Engineer: What surface of the target does the binder cover?

Analyst: The target is an HPt domain-containing protein from Oceanicoccus sagamiensis. The starting minibinder covers two loop regions near its C-terminus, with exposed tyrosine and leucine among acidic residues, and reaches the N-terminal helix. Every structure and outcome here comes from prediction, not experiment.

Engineer: The target sequence is MDRLMMMIDLFPQETVDYMTSLEQAVGQRDGPQIRSMAHVLKGVAGSLSASQLQATAEAMEGAASSDAENMATLYGQLDYAYRQFCERIEQEKNTTEDAEQEKAATSAAPVNLSQVLPLMAARLEAAEYIDPEELSAMQAGLSKPDELALMDQLRKQLMQLDNQAALQIIKQWLASTKAH

The starting binder is SSRRKLRKFYRVLERVEELEEKNKKDFWSDGYEVIIKDENGKELFSEKVDEDDKISDIKDKLLEKAKELFIKKNLTIKLIFRNKKGKEKEFIIR

In the first trial, binder F91, on strand 4, rests against target Y129 and L161. Is predicted binding gained or reduced with F91N?

Analyst: Neither; it's about unchanged. Asparagine only grazes target A127, Y129, L161 and N163. The binder resettles, and its E90 and I93 make new contacts that may offset the lost ring.

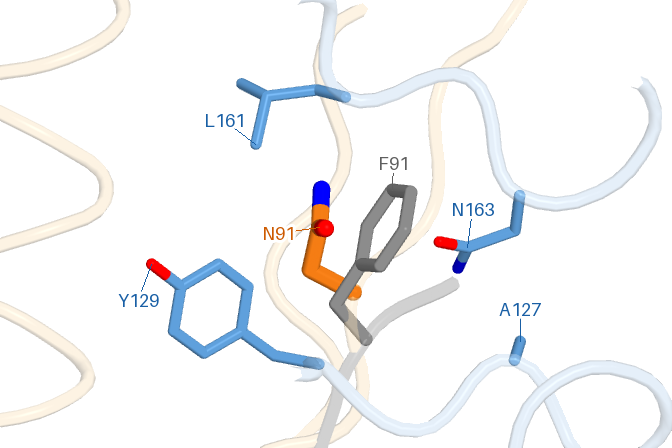
F91N beside target A127, Y129, L161 and N163, with the old side chain gray, the new one orange and target residues blue. In every panel, a dashed line is a polar contact in that particular model; the text counts only contacts that most of the models share.

Engineer: Binder N74 sits in a loop without lasting target contact. How would you categorise N74Y?

Analyst: Affinity-neutral, by prediction. Tyrosine finds no steady partner either, so its ring presumably adds nothing.

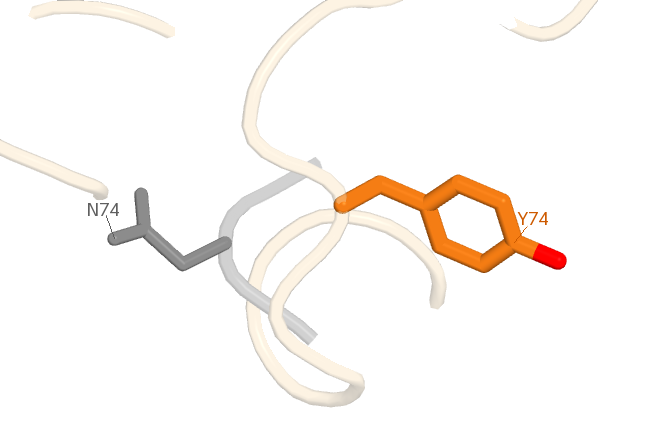
N74Y, with the old binder overlaid on the new pose and no target residue close enough to draw.

Engineer: Binder K8, in helix 1, forms a salt bridge with target E128. Would a K8G variant lose grip?

Analyst: No, its predicted grip holds. Glycine gives up the bridge and merely brushes target Y129. Water competes for exposed charges, which may make this pair dispensable.

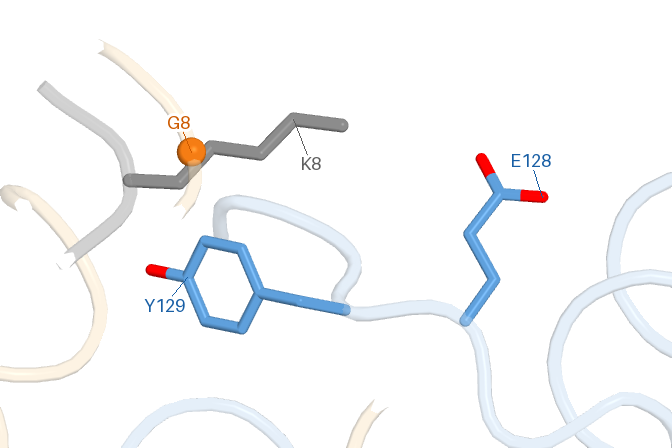
K8G with target E128 and Y129.

Engineer: Binder L63, in helix 2, has no steady target contact. Does L63M gain or reduce binding?

Analyst: Neither, in the prediction. Methionine also stays off the target, so this hydrophobic swap probably leaves the interface alone.

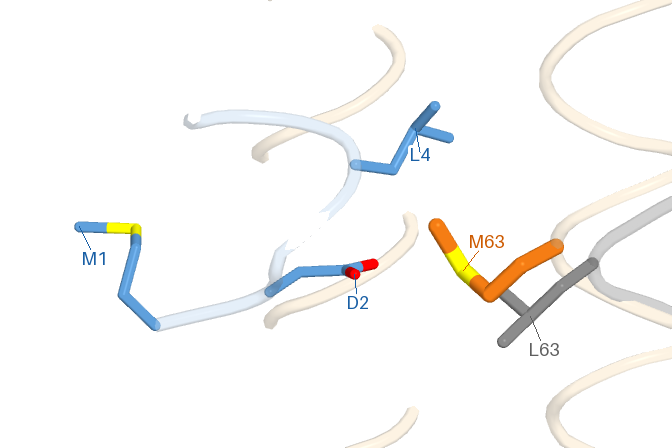
L63M with target M1, D2 and L4.

Engineer: Binder R11 lies against target Y129 and pairs with D131. Which category fits R11F?

Analyst: Computed as affinity-neutral. Phenylalanine hardly reaches either residue, but the binder shifts, bringing its F91, I93 and R94 against target N163, Y129 and E128 respectively. That may compensate.

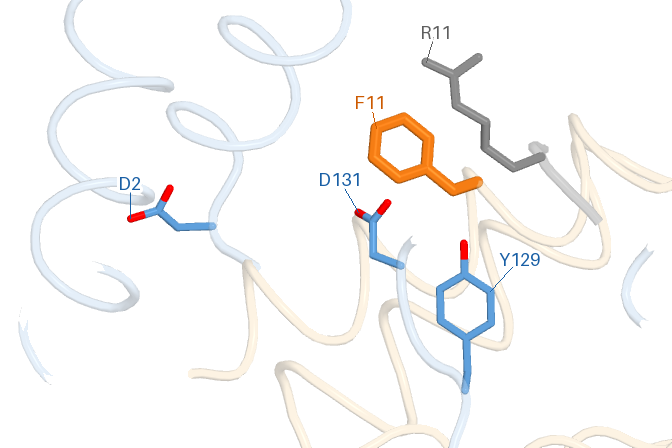
R11F with target D2, Y129 and D131.

Engineer: Binder R7 leans on target M5. Would R7E loosen the grip?

Analyst: No, the modelled grip stays about the same. Glutamate leans on target M1 instead, suggesting that charge matters little here.

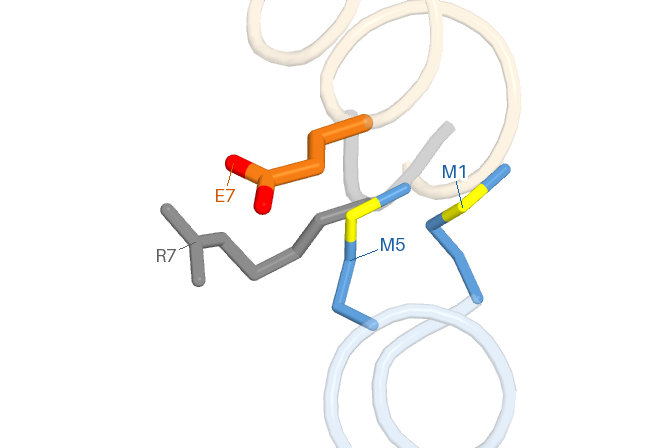
R7E with target M1 and M5.

Engineer: Binder V12, in helix 1, touches target Y129. Is binding gained or reduced with V12Q?

Analyst: Reduced, the prediction says, so the starting design remains the incumbent. Glutamine still touches Y129, but its polar amide probably suits that aromatic surface less well than valine's hydrocarbon.

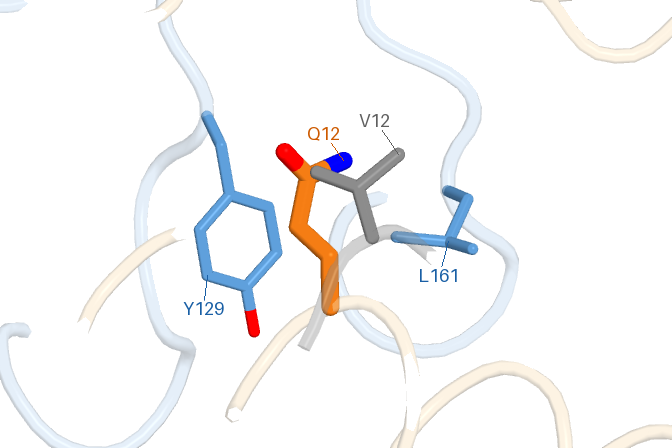
V12Q with target Y129 and L161.

Engineer: Starting again from that valine against Y129, how would you categorise V12I?

Analyst: Affinity-enhancing, as predicted, and it becomes the incumbent. Isoleucine keeps the same partner. It stays branched and nonpolar while adding a carbon, which plausibly fills the space against the ring better.

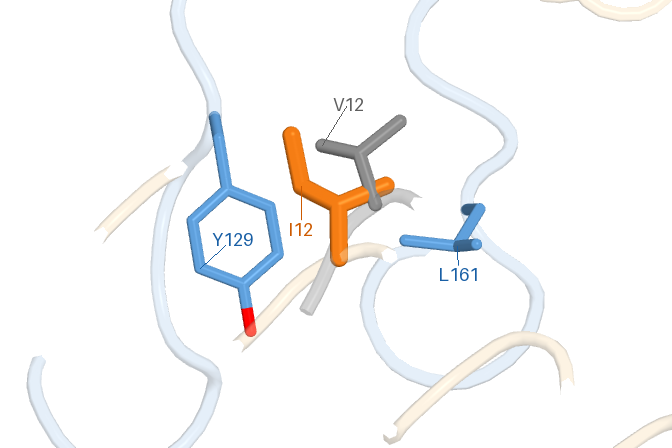
V12I with target Y129 and L161.

Engineer: In this incumbent, binder R3 touches target I8 and forms a salt bridge with D9. Would R3Q lose grip?

Analyst: No, the expected grip is much the same. Glutamine meets target E92 instead, and binder L6 leaves target M5. These contacts seem to contribute little.

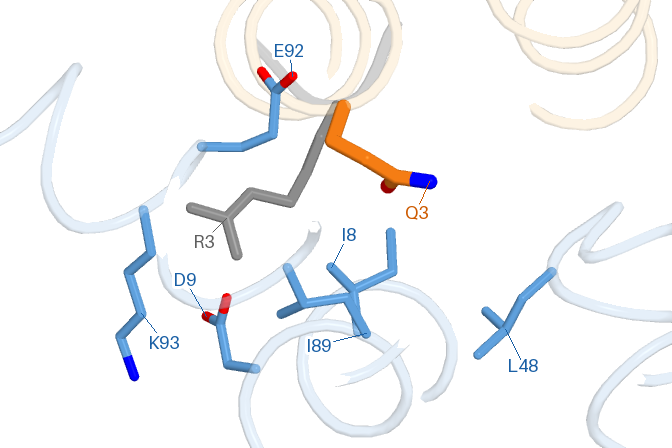
R3Q with target residues including I8, D9 and E92.

Engineer: Binder K67, in helix 2, rests on target L4. Is binding gained or reduced with K67E?

Analyst: Neither, as modelled. Glutamate makes no lasting contact, and binder L6 and Y10 leave target L4 and D2. The target's N-terminus again looks like a minor anchor.

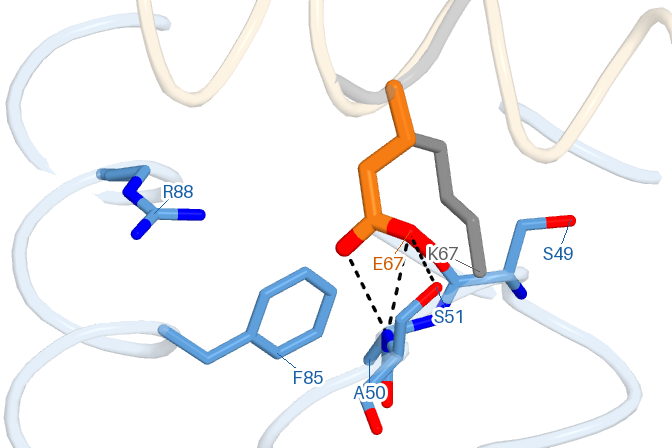
K67E, with the old binder overlaid on the new pose, near target S49, A50, S51, F85 and R88.

Engineer: Binder E90, on strand 4, skims target A127 and N163. How does E90A classify?

Analyst: Predicted affinity-neutral. The binder moves, yet alanine skims the same residues, so the carboxylate appears unnecessary.

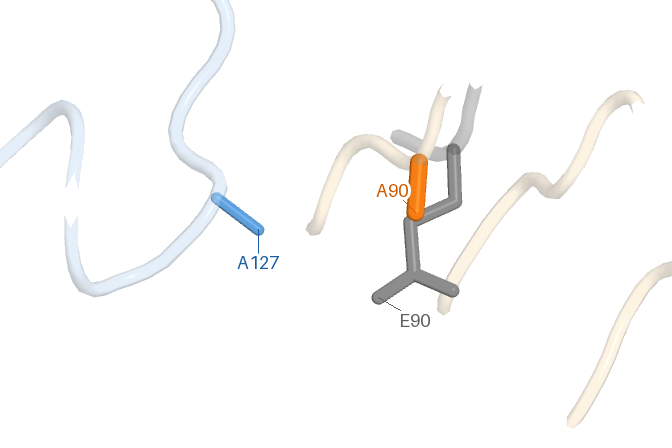
E90A with target A127.

Engineer: Binder R15, in helix 1, lies against target M159 and L161. Would R15Y lose grip?

Analyst: No, its predicted grip tightens, making it the incumbent. Tyrosine keeps those partners and adds target P132, and a flat ring likely suits this nonpolar pocket better than a charged chain. Binder I12 also reaches target L161, F91 reaches N163 and R11 pairs with E133, although K89's packing against L161 is lost.

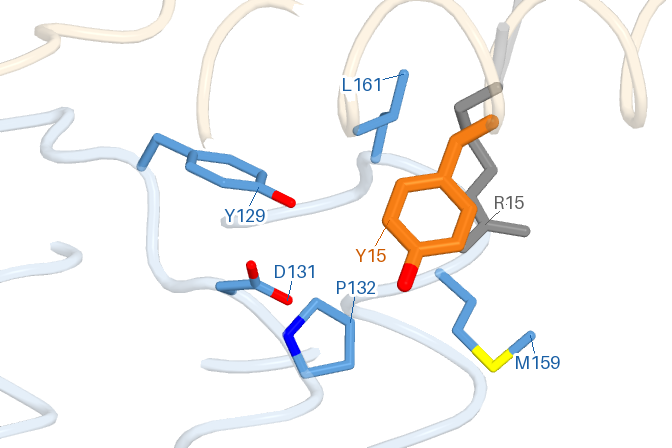
R15Y with target Y129, D131, P132, M159 and L161.

Engineer: Binder L19 touches target Q160 and L161. Is binding gained or reduced with L19N?

Analyst: Neither, by prediction. Asparagine hydrogen-bonds to the backbone of target M159, perhaps replacing the value of leucine's packing. Other contacts reshuffle, with binder R4 losing its salt bridge to target E100.

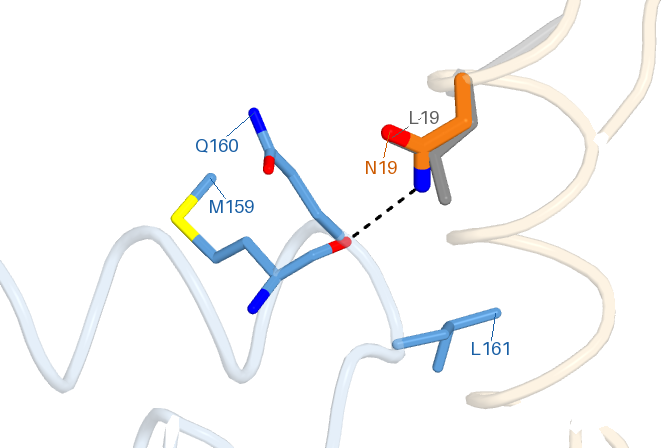
L19N, with the old binder overlaid on the new pose, beside target M159, Q160 and L161.

Engineer: Binder R7 now rests against target E97. How would you categorise R7K?

Analyst: Affinity-neutral, as computed. Lysine only brushes target M5 and E133. Helix 2 gains hydrogen bonds to target S47 and R88, while R4's bridge goes. With R7E, this suggests a permissive position.

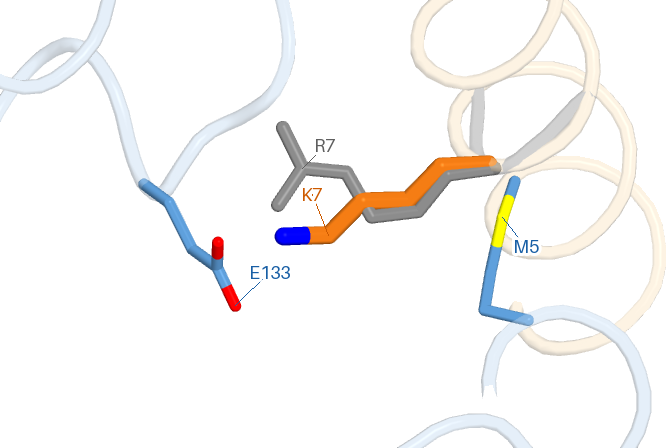
R7K, with the old binder overlaid on the new pose, near target M5 and E133.

Engineer: Binder E90 now sits against target A127. Would E90W lose grip?

Analyst: Yes, the predicted grip loosens, so it is dropped. Tryptophan still meets A127, but R4's bridge and binder K89's hydrogen bond to the backbone of target L161 disappear. Each was also lost in a neutral trial, so neither alone explains it. Since alanine was tolerated, bulk may be the problem.

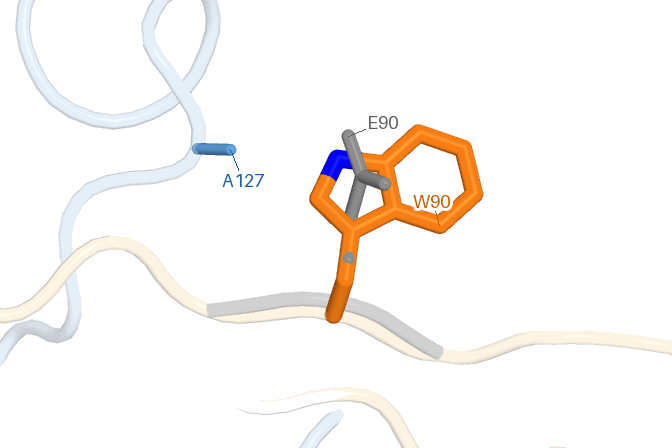
E90W with target A127.

Engineer: Binder R4 forms that salt bridge with target E100. Is binding gained or reduced with R4K?

Analyst: Neither; predicted binding is about level. Lysine keeps the charge but makes no steady contact, suggesting the bridge is expendable.

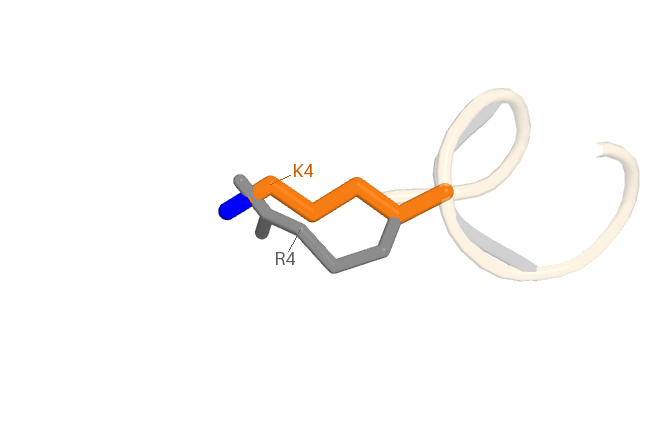
R4K, with the old binder overlaid on the new pose and no target residue close enough to draw.

Engineer: Which design is best overall?

Analyst: The one carrying the mutations V12I and R15Y. It is predicted to bind far better than the start, with a confidently modelled interface. Its sequence is SSRRKLRKFYRILEYVEELEEKNKKDFWSDGYEVIIKDENGKELFSEKVDEDDKISDIKDKLLEKAKELFIKKNLTIKLIFRNKKGKEKEFIIR

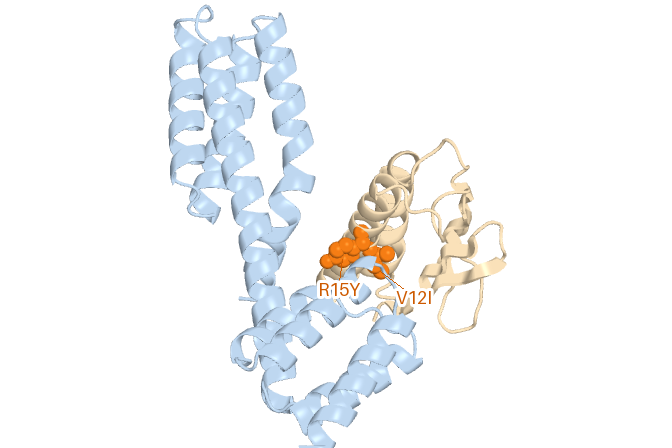
The final complex, with the target pale blue, the binder pale orange and the changed side chains as orange spheres.

Engineer: So what does this target want from a binder?

Analyst: The predictions favor nonpolar coverage of target Y129, P132, M159 and L161. That means a branched hydrophobe such as isoleucine at binder position 12 and an aromatic such as tyrosine at 15. Binder L19, W28 and F91 surround target L161, though 19 and 91 each tolerate asparagine. Binder I92 makes backbone hydrogen bonds with target A127 and Y129, but no trial probes that position.

The salt bridges from binder positions 3, 4, 8 and 11 each look dispensable, and the mutations away from the interface bring no predicted gain. The predictions argue against a polar side chain like glutamine at 12 and a bulky one like tryptophan at 90.